# Fitting a helical minibinder to a DUF6455 protein

How do you grip a surface where oily side chains sit right beside charged ones? This site on a DUF6455 family protein from Tateyamaria sp. mixes leucine, isoleucine and valine with several acids and a lysine. A binder has to cover the nonpolar parts without stranding the charges away from water. All structures and binding effects here are computed, and none is measured.

Target sequence: MTTNRLKLFAGIVDQMAHTRGVDLEQAALRGDISTDDISDLVLRCAECTQTQTCQNWLVDQVGTVSDTPRYCRNAHAFRALALASARDT

Starting binder, 94 residues: NFKKLLKKFKKQLKEGKKEFKKLKKKFKKKKGSSKKDRKKYKLIKKMAKRNLKEKKKAIKKFKKGPSAELIVRLVVLQYFIEKFLKKLKKLANN

The two are predicted to dock like this:
């Protein structure tokens, strides 16, 4: 696993959070998520076998969505973050 | 292998700090900034500063005990540093 590939997955995690209405860094400033937690999301994403499908899905999204794709290994984490983010807005 | 990565992470941090200082100075010299742009600036500055500080801490930990987990953390921190420096650059250049 190269650092360039890890950077790719960091971008996917960031974009997926955005589709769920979550700004990861604002959540981190609030204490809703740690730097270690974000790293865990990236590791889980790197283990995903649906990366191309996920990237294609992300390109098509306009605005926010109510849930991630069914195959997303981070679905539970994003749901929890979306709930926390909605409370703080 | 880890020594090569450590050199890379240290270089990235040094370059990121230099760029951050440059862009802060450029924004402050800019005339006619809107209230909305000043609010954005303050938030983006705070986020960039946080990630630069966290990267410095993570480099210290990596130097003491390299690990795959710390490599991931350092890559993630660099992703956000670059993201927020790009945003700061847009604000400084508007």
């Amino acid at each position: 696993m190269t650092t360039n590939r890890l950077k790719l997955f960091a971008g996917i995690v960031d974009q997926m959070a955005h589709t769920r209405g979550v700004d990861l860094e604002q959540a981190a400033l609030r204490g809703d998520i740690s730097t270690d937690d974000i790293s865990d999301l990236v590791l889980r994403c790197a283990e995903c076998t649906q990366t191309q499908t996920c990237q294609n899905w992300l390109v098509d999204q306009v605005g926010t969505v109510s849930d991630t794709p069914r195959y997303c290994r981070n679905a539970h984490a994003f749901r929890a973050l979306a709930l926390a983010s909605a409370r703080d807005t | 292998n880890f020594k090569k990565l450590l050199k890379k992470f240290k270089k990235q941090l040094k370059e990121g700090k230099k760029e951050f200082k440059k862009l802060k100075k450029k924004f402050k010299k800019k005339k006619g900034s809107s209230k909305k742009d000043r609010k954005k600036y303050k938030l983006i500055k705070k986020m960039a500063k946080r990630n630069l500080k966290e990267k410095k801490k993570a480099i210290k930990k990596f130097k003491k005990g390299p690990s795959a987990e710390l490599i991931v953390r350092l890559v993630v921190l660099q992703y956000f540093i670059e993201k927020f420096l790009k945003k700061l650059k847009k604000l400084a250049n508007n």

The binder's third helix lies across the target from Leu6 to Leu43, while its second helix meets Glu25, Leu29 and Thr35. Each variant is compared with the template, the best design so far. Edits always name binder residues.

1. What does Asn51Leu do in helix 2? Predicted binding is much weaker. Asn51 hydrogen-bonds to the target's Glu25, whereas leucine has no polar group to offer and only grazes Thr35. The binder's Arg50 also loses its bonds to both residues. Glu25 probably needs a polar partner here.

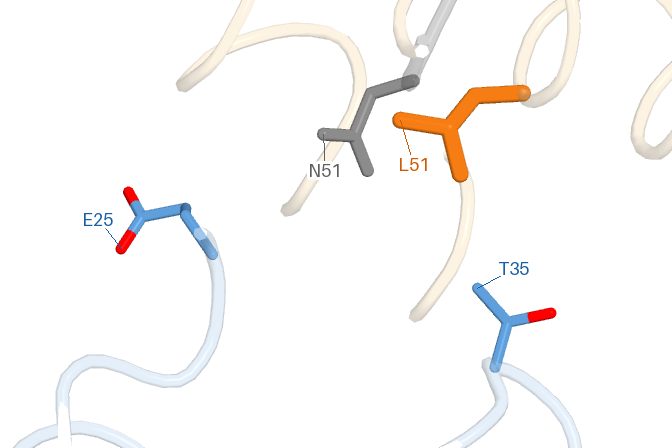
Asn51Leu near target Glu25 and Thr35, with the old side chain gray, the new one orange and target residues blue. Only one of the repeated predictions is pictured each time, with dashes for its possible hydrogen bonds; the text follows the consensus of the predictions, so the two can differ.

2. Can helix 3 take Val76Asn, Phe80Leu and Phe84Glu together? The modelled interaction gets much weaker, with no reliable placement of the binder. In the template, Val76 rests on the target's Val42, Phe80 on Asp14, Leu24 and Glu25, and Phe84 on Glu25. Lost nonpolar surface is a plausible cause, though no single edit can be blamed.

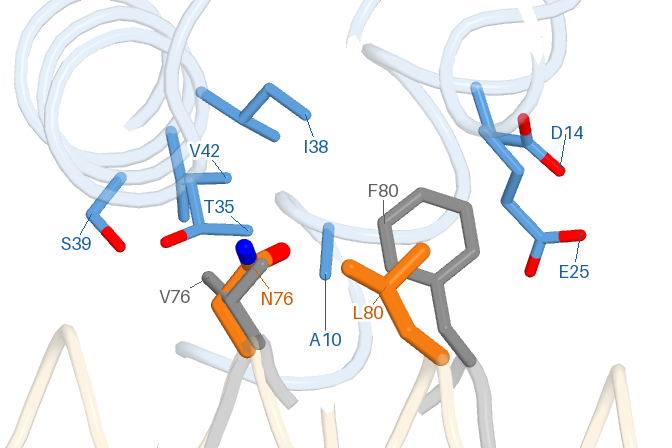
Val76Asn and Phe80Leu, with target residues including Asp14, Glu25 and Val42.

3. How does Lys46Tyr fare? Predicted affinity is lower. The ring only brushes the target's Leu29, as lysine did, while the binder's Arg50 and Leu77 lose contact with Thr35. The local contacts do not explain these losses.

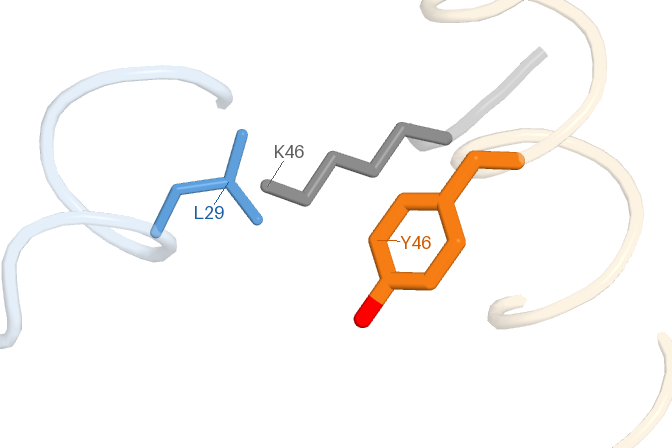
Lys46Tyr beside target Leu29.

4. What about the charge reversal Glu54Arg? It is expected to hurt badly. Glutamate hardly reaches the target's Thr35, and arginine hydrogen-bonds to it, but the binder's Arg50 loses its own bond there. Two arginines a helical turn apart may repel or compete, so a new bond need not be a net gain.

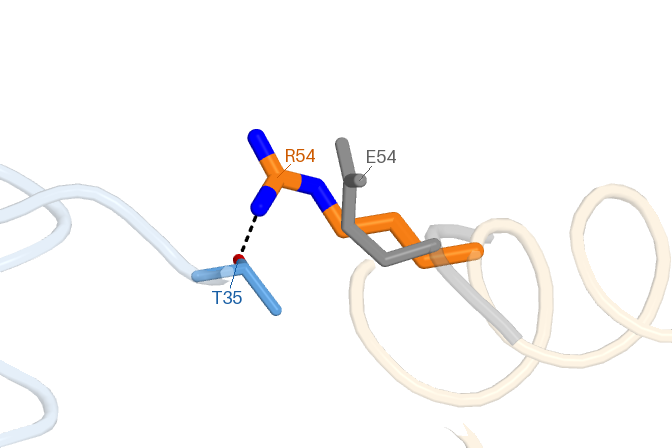
Glu54Arg beside target Thr35.

5. What happens with Met47His, Val76Met and Glu82Ala? Predicted binding is far weaker, and the binding arrangement becomes uncertain. The edits disturb Met47's packing against the target's Glu25 and Leu29, lengthen the side chain facing Val42, and remove the acid paired with Lys7. Their effects cannot be separated.

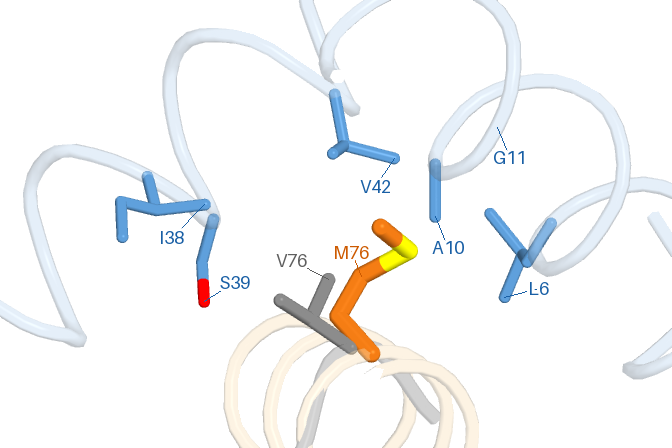
Val76Met laid onto the earlier pose, with target residues including Ile38, Ser39 and Val42.

6. How do Leu5Arg, Val72Ile and Val75Ile compare with the template? The modelled interaction gets weaker. Position 5 stays marginal, near the target's Thr3. Ile72 keeps Leu6 but loses Ser39 and Leu43, and Ile75 keeps Thr3 and Leu6 but loses Lys7. The larger side chains reach less of the target, hinting that valine already fills these spaces.

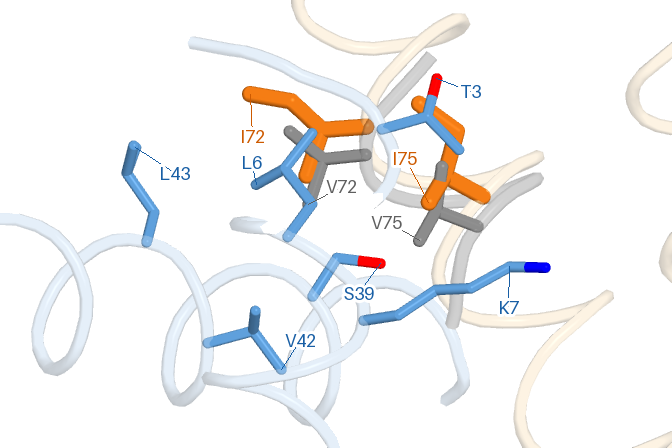
Val72Ile and Val75Ile among target Thr3, Leu6, Lys7, Ser39, Val42 and Leu43.

7. And Val75Phe on its own? Predicted affinity is much lower. The ring retains the target's Leu6 and Lys7 and trades Thr3 for Ala10, while the binder's Arg73 slips off Thr35. Its bulk may keep helix 3 from seating closely, consistent with the isoleucine variant.

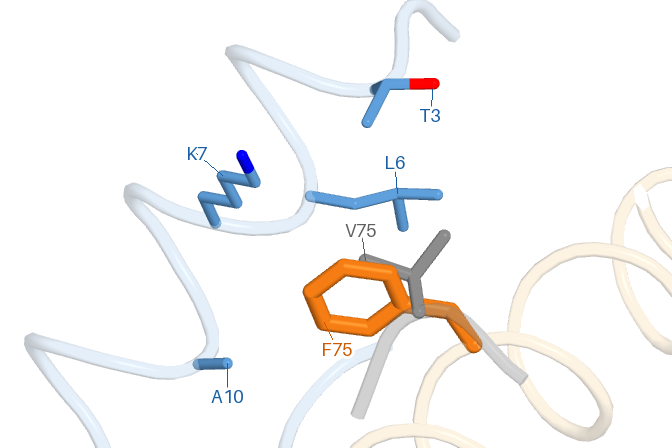
Val75Phe with target Thr3, Leu6, Lys7 and Ala10.

8. What follows from Arg73Pro? Predicted binding is stronger, and this variant becomes the template. Arginine's salt bridge to the target's Asp36 disappears, and proline only skims Thr35 and Ser39. However, the binder's Arg50 now rests on Ala28, and Phe80 reaches Ile38. Proline is often tolerated near the start of a helix, and its compact ring may let this one settle better.

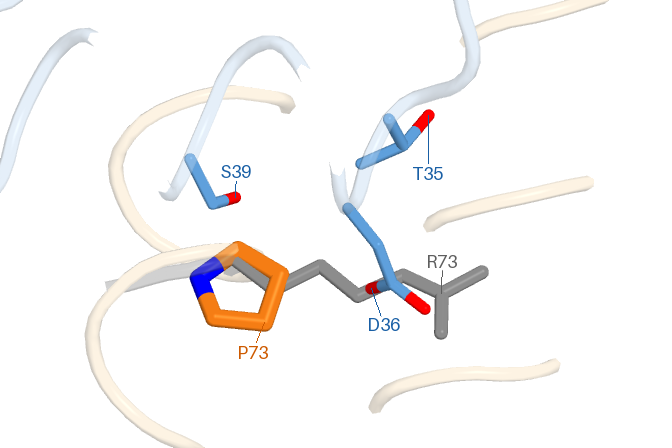
Arg73Pro with target Thr35, Asp36 and Ser39.

9. Where do Val72Met, Val76Thr and Tyr79Thr lead? Together they are expected to hurt greatly, and no dependable complex emerges. Val72 had nestled against the target's Leu6, Ser39 and Leu43, and Val76 against Ile38 and Val42. Tyr79 had covered Ala10 and Gly11 and bonded to Asp14. Changed shape, added polarity or the missing ring could each contribute.

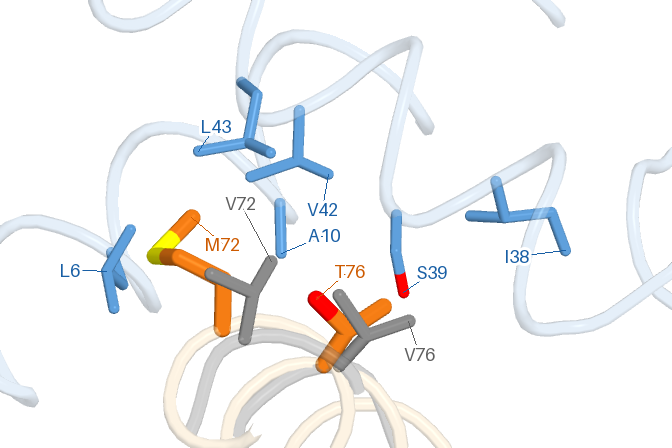
Val72Met and Val76Thr laid onto the earlier pose, with target residues including Leu6, Ile38, Val42 and Leu43.

10. What is the effect of Lys8His, Val72Thr and Phe80Ala? Predicted affinity is far lower, with the binder's position unresolved. The edits replace the lysine bonded to the target's Thr3, add a hydroxyl where valine met Leu6 and Leu43, and remove the ring against Leu24 and Ile38. Poorer hydrophobic packing is a likely, but unisolated, cause.

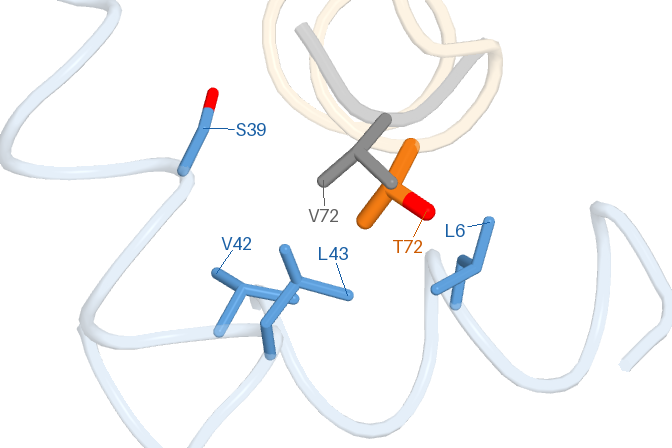
Val72Thr laid onto the earlier pose, with target Leu6, Ser39, Val42 and Leu43.

11. How does the site respond to Glu54Asp, Phe80Trp and Lys83Leu? The modelled interaction gets far weaker and lacks a trustworthy geometry. Glu54 had little contact to lose. Tryptophan may crowd Phe80's place among the target's Asp14, Leu24, Glu25 and Ile38, and leucine cannot replace Lys83's salt bridge to Asp14. Either could matter.

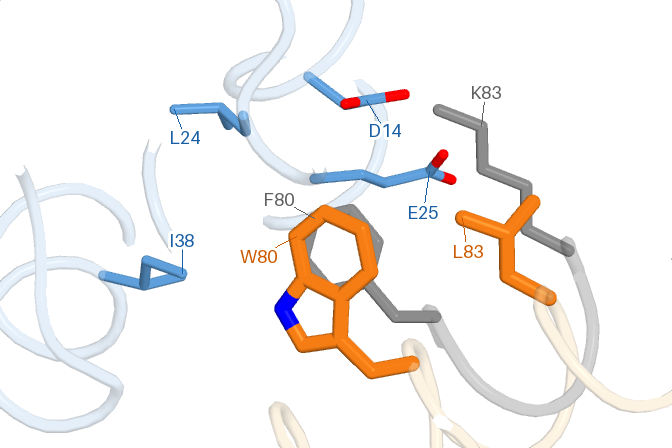
Phe80Trp and Lys83Leu with target Asp14, Leu24, Glu25 and Ile38.

12. Does Lys8Met make a difference in helix 1? Predicted binding is about the same, so the template stays. Methionine gives up the hydrogen bond to the target's Thr3, and the binder's Arg50 leaves Ala28. A peripheral bond like Lys8's may be worth little when water can take its place.

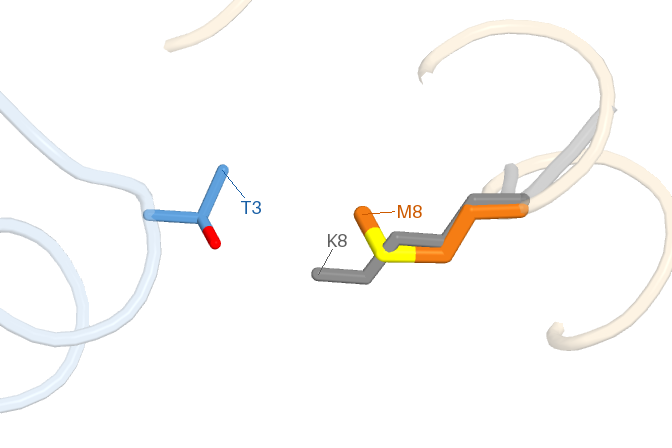
Lys8Met beside target Thr3.

13. What comes of Met47Pro, Glu54Asp and Phe84Val? Predicted affinity is essentially unchanged, and the edits are not kept. Pro47 holds the target's Leu29 but releases Glu25 and Gln26, Asp54 makes no lasting contact, and Val84 scarcely meets Glu25. The binder's Arg50 swaps its earlier contacts for a bond to Ala28's backbone. This edge seems adaptable.

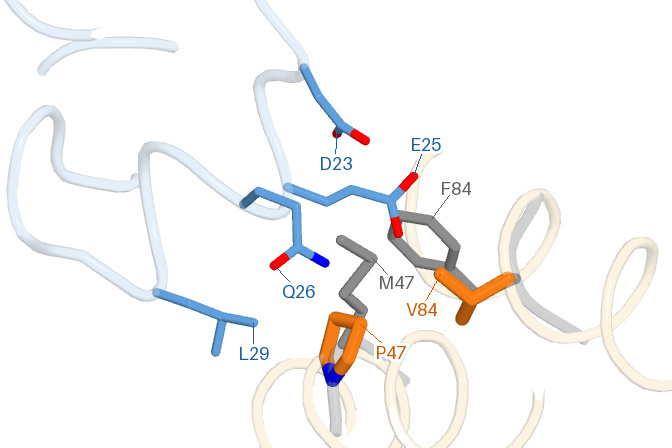
Met47Pro and Phe84Val with target Asp23, Glu25, Gln26 and Leu29.

14. What do Lys40Ala, Met47Tyr and Phe84Asp do together? They are expected to help, and this variant becomes the template. Tyr47 keeps methionine's contacts with the target's Glu25, Gln26 and Leu29, and adds packing and a hydrogen bond to Asp23. The binder's Glu54 also bonds to Thr35. Position 40 stays clear of the target, while Asp84 puts a like charge near Glu25, which loses its salt bridge to Arg50. Tyrosine is an appealing explanation, but it is never tested alone.

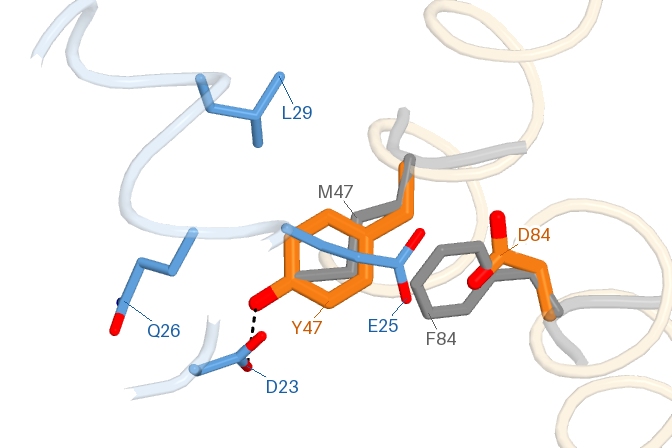
Met47Tyr and Phe84Asp with target Asp23, Glu25, Gln26 and Leu29.

15. How does Tyr79Lys play out next to the target's Asp14? Predicted binding is much weaker, and the binder finds no convincing position. Lysine could in principle pair with the acid, but tyrosine both bonds to it and lies flat over Ala10 and Gly11. That broad cover is probably what lysine, like threonine earlier, cannot supply.

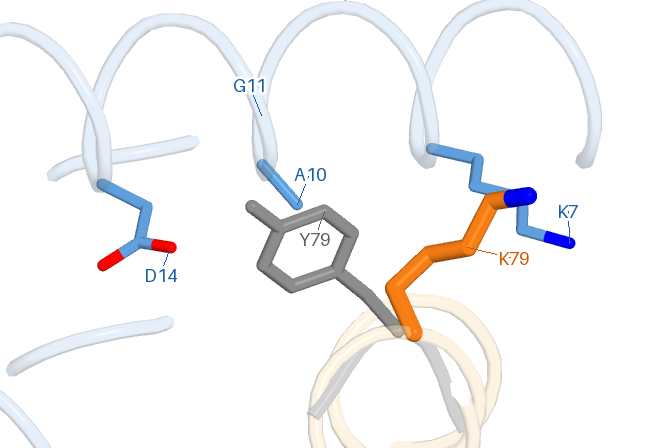
Tyr79Lys laid onto the earlier pose, with target Lys7, Ala10, Gly11 and Asp14.

16. What does the added hydroxyl of Phe80Tyr change? The modelled interaction gets much weaker, and the binder shifts. The ring leaves the target's Asp14, Leu24, Glu25 and Ile38 for Leu6, and helix 2 loses contacts with Asp23, Ala28 and Thr35. The original niche apparently suits phenylalanine's size and nonpolar tip, which fits the leucine, alanine and tryptophan variants too.

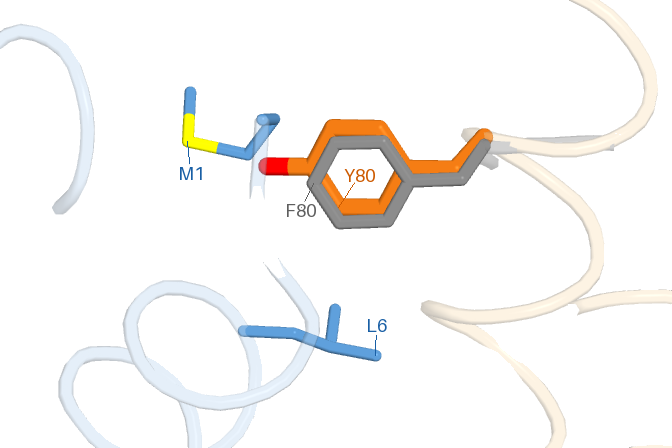
Phe80Tyr with target Met1 and Leu6, the old binder laid onto the new pose.

17. What about Lys8Met, Tyr47His and Asp84Glu? Predicted affinity holds roughly level, and the template stays. Position 8 only grazes the target's Thr3 either way. His47 keeps Glu25, Gln26 and Leu29 but loses Asp23. Glu84 leans on Glu25 despite their like charges, and the binder's Lys83 gains a salt bridge to Glu25. Gains may offset losses, or the Asp23 bond may matter little.

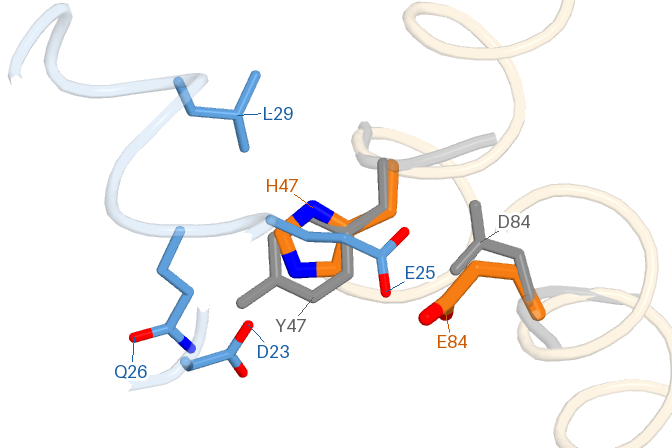
Tyr47His and Asp84Glu with target Asp23, Glu25, Gln26 and Leu29.

The best design overall is variant 14, carrying Lys40Ala, Met47Tyr, Arg73Pro and Phe84Asp. Its predicted binding is much stronger than the starting binder's, and its interface is modelled with confidence.

Final sequence: NFKKLLKKFKKQLKEGKKEFKKLKKKFKKKKGSSKKDRKAYKLIKKYAKRNLKEKKKAIKKFKKGPSAELIVPLVVLQYFIEKDLKKLKKLANN

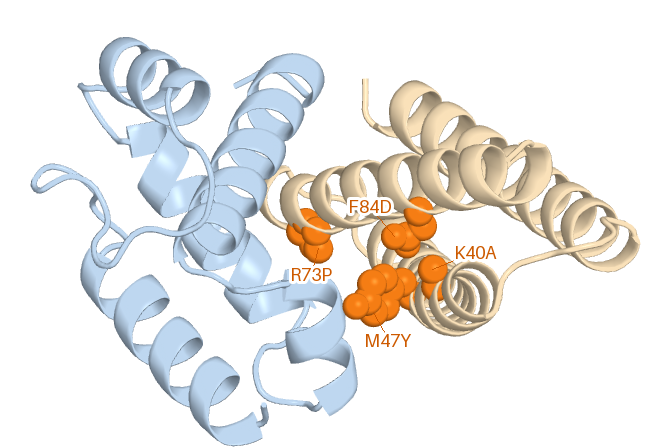
The whole final complex, with the target pale blue, the binder pale orange and side chains that differ from the start as orange spheres.

What does this target want? The predictions favor a closely fitted helix 3: small valines at binder positions 72, 75 and 76, tyrosine at 79 over the target's Ala10, Gly11 and Asp14, and phenylalanine at 80 against Leu24 and Ile38. Proline is preferred to arginine at 73. The binder's Glu82 and Lys83 pair with the target's Lys7 and Asp14, though these bridges, like Val72 and Val76, are only tested in combined edits.

On helix 2, the predictions favor polar Asn51 facing the target's Glu25, with Arg50 and Glu54 at Thr35. Tyrosine fits position 47, but that position, like 8 and 84, appears to allow alternatives. The changes to avoid are bulk at 75, tyrosine at 46 or 80, leucine at 51, arginine at 54 and loss of the ring at 79.